User: The target is nicotinamide-nucleotide amidase from Bacillota: MKEEIVDFLLNKKMHITTVESCTGGMLASEIVSVPGASEVFNEGYVTYSAEAKERIVGVSHETIEKYNVVSENVAAEMAKGGAKISGADIAVSITGLAGPSGGTEYIPVGTVCIGIYFDGNIYTERYIFGGYREKIRRSAVEKAFLMLKNILGI

The starting design is an 83-residue minibinder: GAAAQADRRIKAAAKLLRQMQEFSREHDDVTVEEEDVLQSIMQKLVDFMMAGEKADPATYTELRAAYQTFRAQILERQRRDRQ

Here is the predicted structure of the unmutated complex.
């Protein structure tokens, strides 16, 4: 999946950025692992705290308070803000609870929201992944690539 | 009343969700297809809980049955893989 995405971006002369929380840079790392990535990827952001989301990519404090930091609303603002700051054509955001603690009945451990900004549109998805912390983080990256591939039509 | 019944259904769904997460942790060899089914059921459980008093009570029963059937299928595949 990552190779197809980078090849697409190379052919279209497009740039992608990332705004990651629970994945801690894993999404950016997968992109960089593909030869030619320097032509399509200039920067990614790790906004691990709520404060960092507000300060770095401009997520509204009110959105975090109203919807929780793990929400499609916050993922949408992370993607939009990342695109705005970086000037990238595409931004992919990930916010979630990798665990093992911190879950609630409505936002259980494994809940991950993914946002994608592309062509003036914002797409969001919410998933609940199983497994331990590392599996949840890997699952989030895999779904982010799948979601992006579907949006790009490849 | 209606609020108390919704609360009991929410608690039952939350318990099932925890059981599914536990199963996923104990069975790290699930296939991509199996993980997609588990994820789908877990998402529907959360949707059911968020619907509260508006939720169809039969939805919980259906999701529990779907999980029990699917869990059995995963265990049978694992047994075949060991042979």
């Amino acid at each position: 999946m990552k190779e197809e995405i980078v090849d697409f971006l190379l052919n279209k002369k497009m740039h992608i950025t990332t705004v990651e929380s629970c994945t801690g840079g894993m999404l950016a790392s997968e992109i960089v692992s593909v030869p030619g990535a320097s032509e399509v990827f200039n920067e990614g952001y790790v906004t691990y705290s709520a404060e960092a989301k507000e300060r770095i990519v401009g997520v509204s404090h009110e959105t975090i308070e109203k919807y929780n930091v793990v929400s499609e609303n916050v993922a949408a603002e992370m993607a939009k803000g990342g695109a705005k700051i970086s000037g990238a054509d595409i931004a992919v955001s990930i916010t979630g609870l990798a665990g093992p603690s911190g879950g609630t009945e409505y936002i259980p451990v494994g809940t991950v929201c993914i946002g994608i900004y592309f062509d003036g549109n914002i797409y969001t998805e919410r998933y609940i992944f199983g497994g331990y912390r590392e599996k949840i983080r890997r699952s989030a990256v895999e779904k982010a690539f799948l979601m992006l591939k579907n949006i790009l039509g490849i | 009343g209606a609020a108390a019944q919704a609360d009991r259904r929410i608690k039952a769904a939350a318990k099932l969700l925890r059981q599914m997460q536990e199963f996923s942790r104990e069975h790290d060899d699930v296939t991509v297809e199996e993980e997609d089914v588990l994820q789908s059921i877990m998402q529907k459980l959360v949707d059911f809980m968020m619907a509260g008093e508006k939720a169809d009570p039969a939805t919980y029963t259906e999701l529990r049955a779907a999980y029990q059937t699917f869990r059995a299928q995963i265990l049978e595949r694992q047994r075949r893989d060991r042979q």

Where do they meet?

Advisor: The site spans a target strand (R126 to F129), loops around Y106 and G131, and a helix bearing K135 and K143. Binder helix 1 lies along the loops, while helix 2 crosses the strand and reaches both lysines. Residues numbered above 100 belong to the target, and the rest to the binder. Every structure and binding outcome here is computed, not measured.

User: What does I10R do in the first round?

Advisor: Predicted affinity increases, and this variant becomes the current lead. On helix 1, I10 rests against target Y106, whereas arginine forms a salt bridge with neighboring E105. A long, positive side chain seems well matched to this acidic spot.

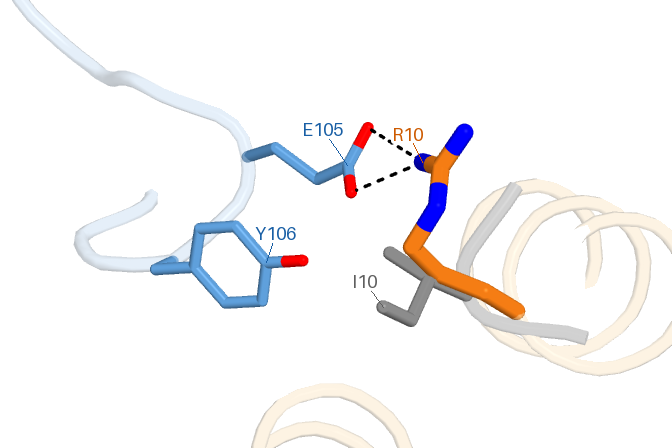
I10R beside target E105 and Y106, with the old side chain gray, the new one orange and target residues blue. The close-ups each come from a single predicted structure, whose polar contacts are dashed; a bond that most other predictions lack is treated as absent in the text.

User: How about S24N on that background?

Advisor: It comes out far behind in the prediction, so serine stays. S24 sits against target G130 and hydrogen-bonds to the G131 backbone. With asparagine, the binder cannot be placed reliably. Its amide may fit poorly against this glycine loop.

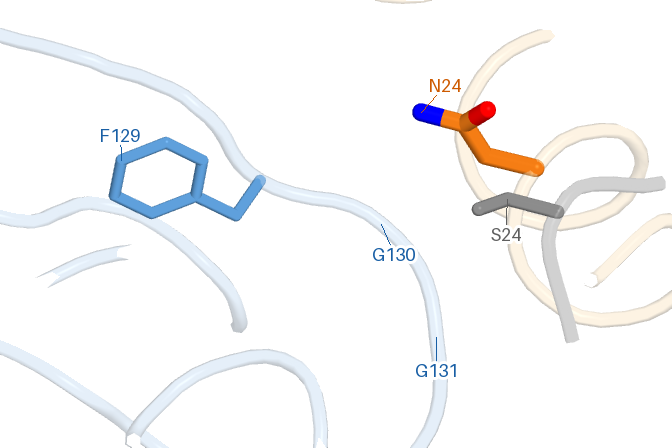
S24N with target F129, G130 and G131.

User: And Q21F?

Advisor: It is predicted to bind much worse and is dropped. Q21, on helix 1, hydrogen-bonds to the backbone of target V109. The variant has no dependable pose, so it is only an inference that a rigid ring is too bulky here.

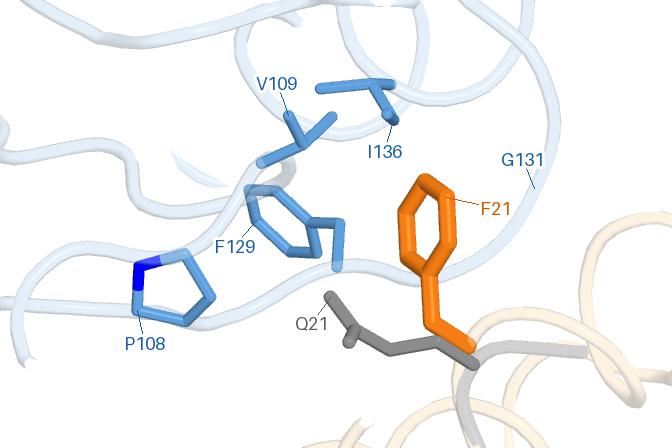
Q21F among target P108, V109, F129, G131 and I136.

User: What happens with Q39L/Q43Y/V46D?

Advisor: Predicted affinity decreases sharply, and none is kept. On the current lead's helix 2, Q39 contacts target Y127 and I128, Q43 grazes the strand, and V46 nestles against P108 and I128. No convincing complex emerges for the variant. Burying aspartate against nonpolar residues could be costly, but this round cannot separate the substitutions.

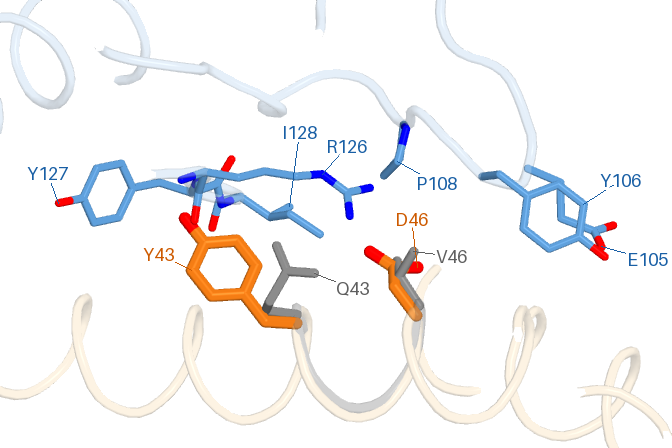
Q43Y and V46D laid onto the earlier design's pose, near target Y106, P108 and R126 to I128.

User: What about Q43V alone?

Advisor: It comes out far ahead in the prediction and joins I10R in the current lead. Where glutamine only brushes target R126, Y127 and I128, valine packs against them. Binder D47 gains a salt bridge to R126, Q39 reaches F129, and R10 settles against E105, though A14 loses that contact. A compact nonpolar side chain probably lets helix 2 seat more snugly on the strand.

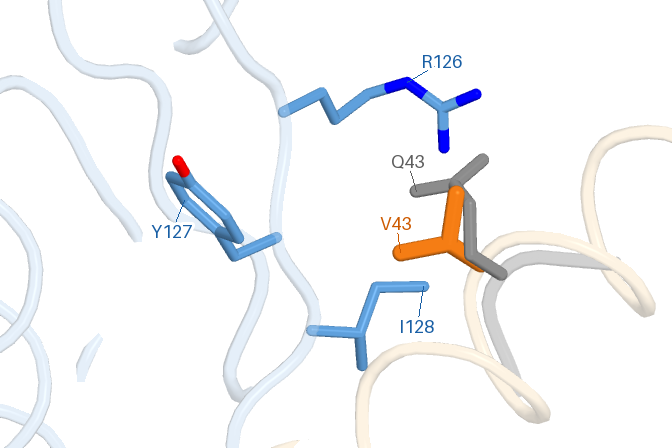
Q43V facing target R126, Y127 and I128.

User: How does Q39S fare?

Advisor: Predicted affinity is about the same, so the current lead stands. Glutamine's packing against target Y127 and F129 gives way to a serine hydrogen bond with the I128 backbone. Binder E35 swaps its hydrogen bond from the G130 backbone to target S139, but also approaches negatively charged E142. These gains and losses may cancel.

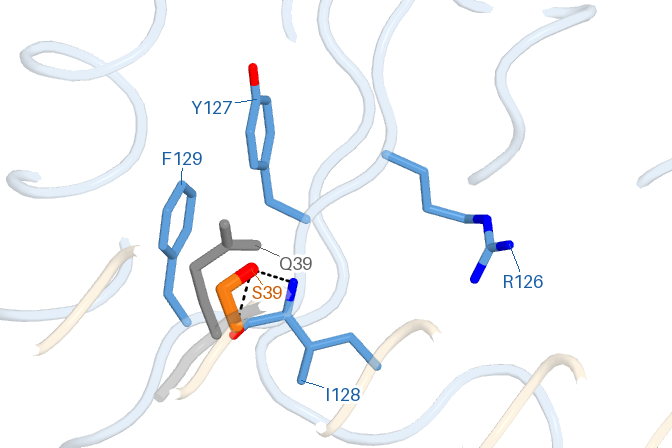
Q39S along the target strand from R126 to F129.

User: What is the effect of E35D?

Advisor: The variant is predicted to bind far worse, and glutamate remains. From helix 2, E35 touches target F129, hydrogen-bonds to the G130 backbone and pairs with K135. Aspartate yields no trustworthy pose. It has the same charge but is one carbon shorter, which suggests that reach matters.

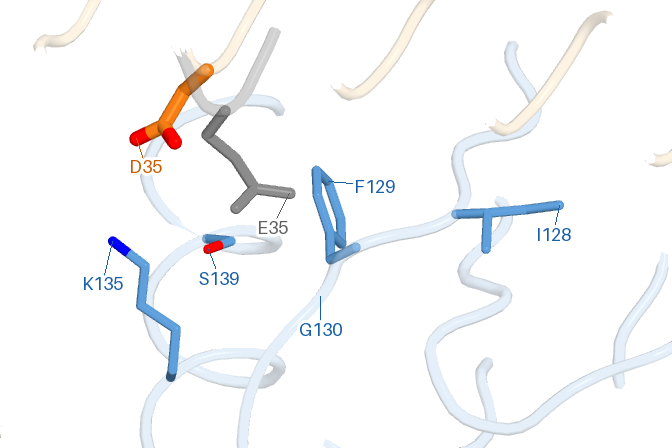
E35D near target F129, G130, K135 and S139.

User: And S24R?

Advisor: It falls well behind in the prediction and is set aside. Arginine trades serine's contact with target G130 for packing on F129 and a hydrogen bond to the I128 backbone. Although A14 regains E105, helix 1 loses R10's packing on E105, L17's on P108 and Q21's bond to V109. Accommodating arginine appears to displace the helix.

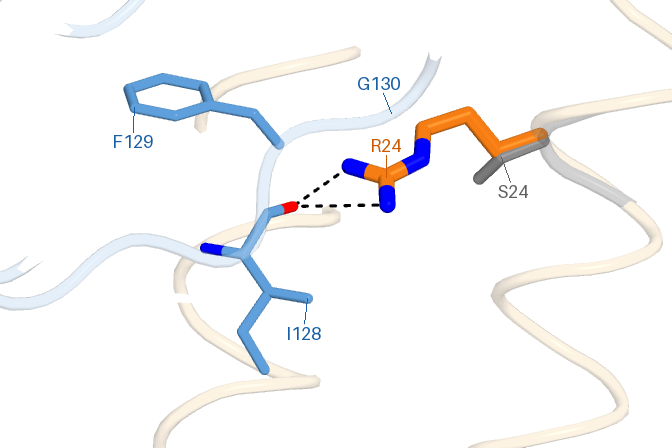
S24R with target I128, F129 and G130, the old binder laid onto the new pose.

User: What does Q39L do by itself?

Advisor: Predicted affinity decreases greatly, so it is not adopted. Q39 lies against target Y127 and F129, but with leucine the binding arrangement is uncertain. Since serine is tolerated, this position may need a polar group beside the strand's backbone.

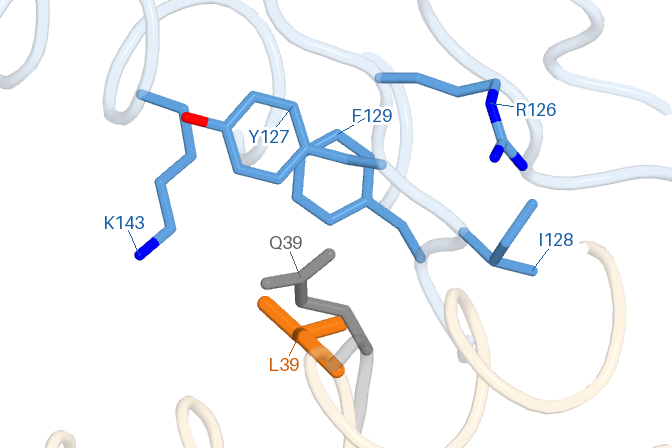
Q39L with target R126 to F129 and K143.

User: How about R25M/Q39S/F70I?

Advisor: This combination is predicted to bind better and becomes the current lead. M25 lies against target G131 and Y132, as arginine does. Binder S39 again bonds to the I128 backbone, with the same rearrangement of E35. Position 70, on helix 3, has no consistent target contact before or after. Q39S alone is neutral, so R25M, F70I or the combination presumably matters, but the contacts do not show which.

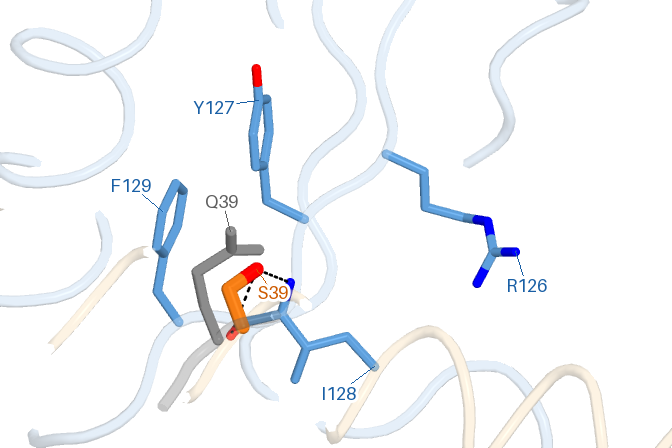
Q39S beside target R126, Y127, I128 and F129.

User: What does Q21L do from there?

Advisor: It comes out level in the prediction, and Q21 stays. Leucine gives up the bond to target V109 and only skims P108, V109 and I128. Packing by R10 on E105, and by L17 and V46 on P108, also disappears. The contacts do not explain why this costs so little.

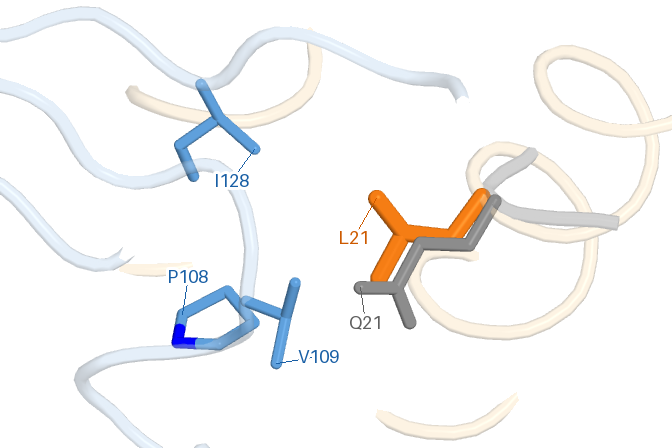
Q21L near target P108, V109 and I128.

User: And R10K?

Advisor: Predicted binding hardly changes, so arginine is retained. Lysine keeps the salt bridge to target E105 and replaces packing on that residue with a hydrogen bond to Y106. Positive charge looks like the useful shared feature.

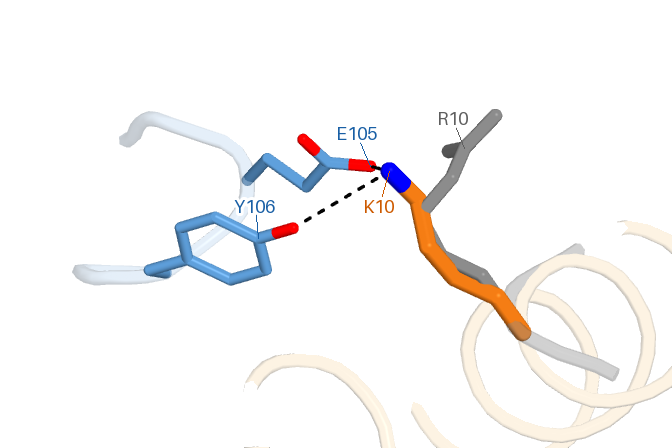
R10K next to target E105 and Y106.

User: What happens with S24L?

Advisor: The prediction is roughly a tie, leaving the current lead in place. Leucine rests on target G130 just as serine does. Size alone therefore cannot explain the asparagine and arginine results; larger polar groups may be the difficulty.

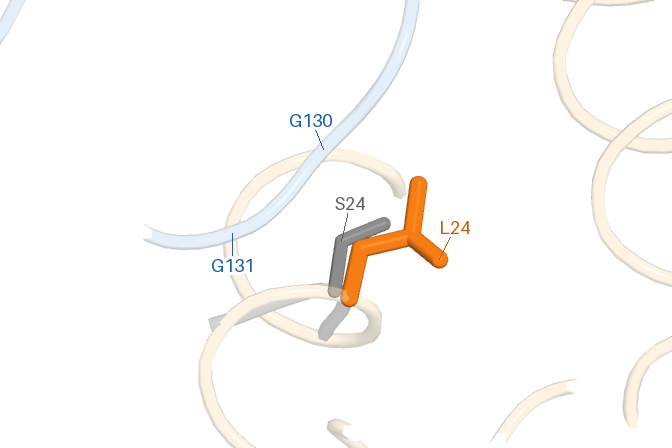
S24L against target G130 and G131.

User: How does M42K compare?

Advisor: Predicted affinity holds about steady, and methionine stays. Both side chains pack from helix 2 onto target I128, lysine presumably through its hydrocarbon stem. Q21 gains a bond to the F129 backbone, L17 loses P108, and E35 returns to G130, away from target S139 and E142.

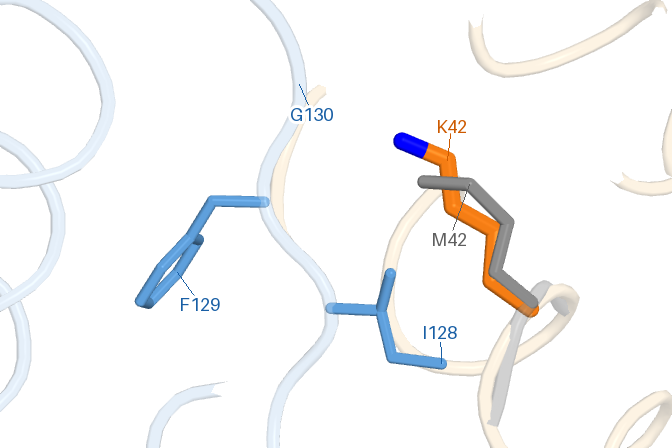
M42K with target I128, F129 and G130.

User: What about Q21Y/M25Q/S39F?

Advisor: It is predicted to bind much worse and is discarded. Y21 packs on target V109 instead of bonding to its backbone, while Q25 keeps the G131 and Y132 contacts. F39 exchanges the I128 hydrogen bond for packing on F129 and G130. E35 loses target F129 and S139, and V43 loses R126. The rings may crowd their neighbors, though no substitution is isolated here.

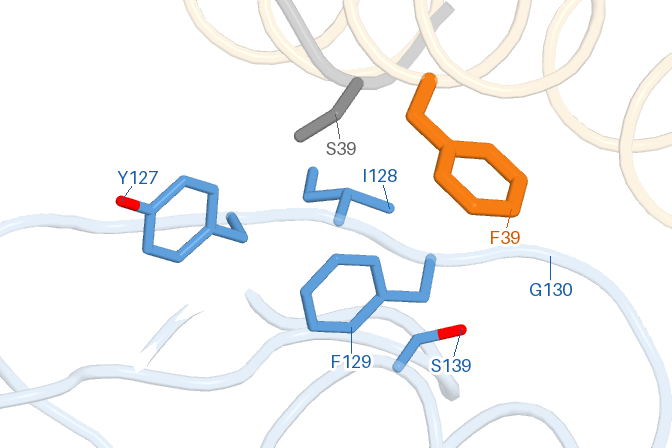
Binder S39F among target Y127 to G130 and S139.

User: What does V30R do?

Advisor: It finishes about even in the prediction and is not carried forward. V30, in a binder loop, scarcely reaches target K135. Arginine adds a hydrogen bond to the G130 backbone, but E35 loses its links to target K135 and S139 while escaping E142. The exchange seems to bring no net benefit.

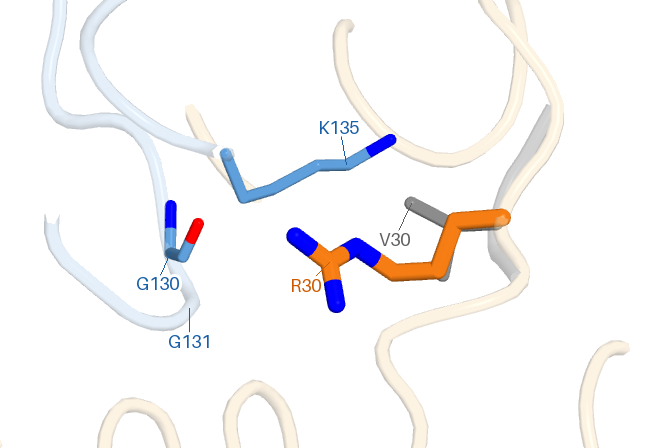
V30R near target G130, G131 and K135.

User: And V30Q/D36E/S39F?

Advisor: Predicted affinity decreases steeply, so the current lead is unchanged. Q30 makes no lasting target contact, and E36 preserves aspartate's salt bridge to K143. F39 again replaces the I128 hydrogen bond with packing on F129 and G130. E35 loses target F129 and S139, and V43 loses Y127. Similar losses in both S39F rounds make it the likeliest cause, although it never appears alone.

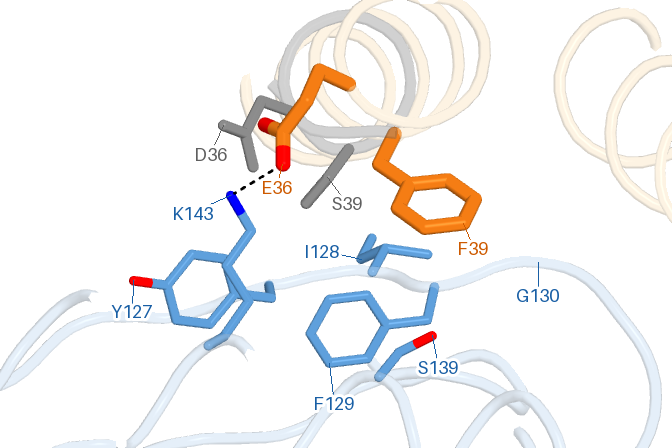
Binder S39F and D36E with target Y127 to G130, S139 and K143.

User: Which design ranks highest overall?

Advisor: The one carrying I10R/R25M/Q39S/Q43V/F70I, which is predicted to bind far better than the start and has a confidently modelled interface: GAAAQADRRRKAAAKLLRQMQEFSMEHDDVTVEEEDVLSSIMVKLVDFMMAGEKADPATYTELRAAYQTIRAQILERQRRDRQ

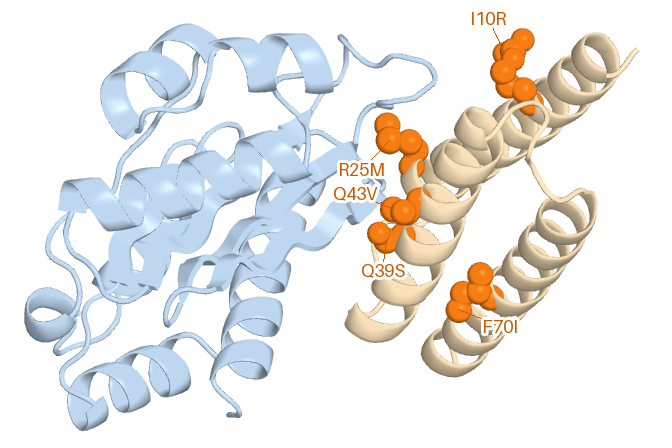
The whole final complex, with the target pale blue, the binder pale orange and side chains that differ from the start as orange spheres.

User: What does this target want from a binder?

Advisor: The predictions favor a compact nonpolar center with complementary charges around it. Valine at binder position 43, against target R126 to I128, gives the clearest single gain. L17, M42, V46, M49 and M50 extend the packing over target Y106, P108 and I128, while M25 covers G131 and Y132.

Around that center, they favor arginine or lysine at 10 for target E105, and the full reach of glutamate at 35 for K135. D36 and D47 supply acidic partners for K143 and R126. Position 39 does best with polar serine or glutamine. Position 21 accepts glutamine or leucine, 24 serine or leucine, and 42 methionine or lysine.

The predictions argue against phenylalanine at 21, asparagine or arginine at 24, aspartate at 35 and leucine at 39. Tyrosine at 21 or 43, phenylalanine at 39 and aspartate at 46 are also suspect, though that evidence comes only from combined substitutions.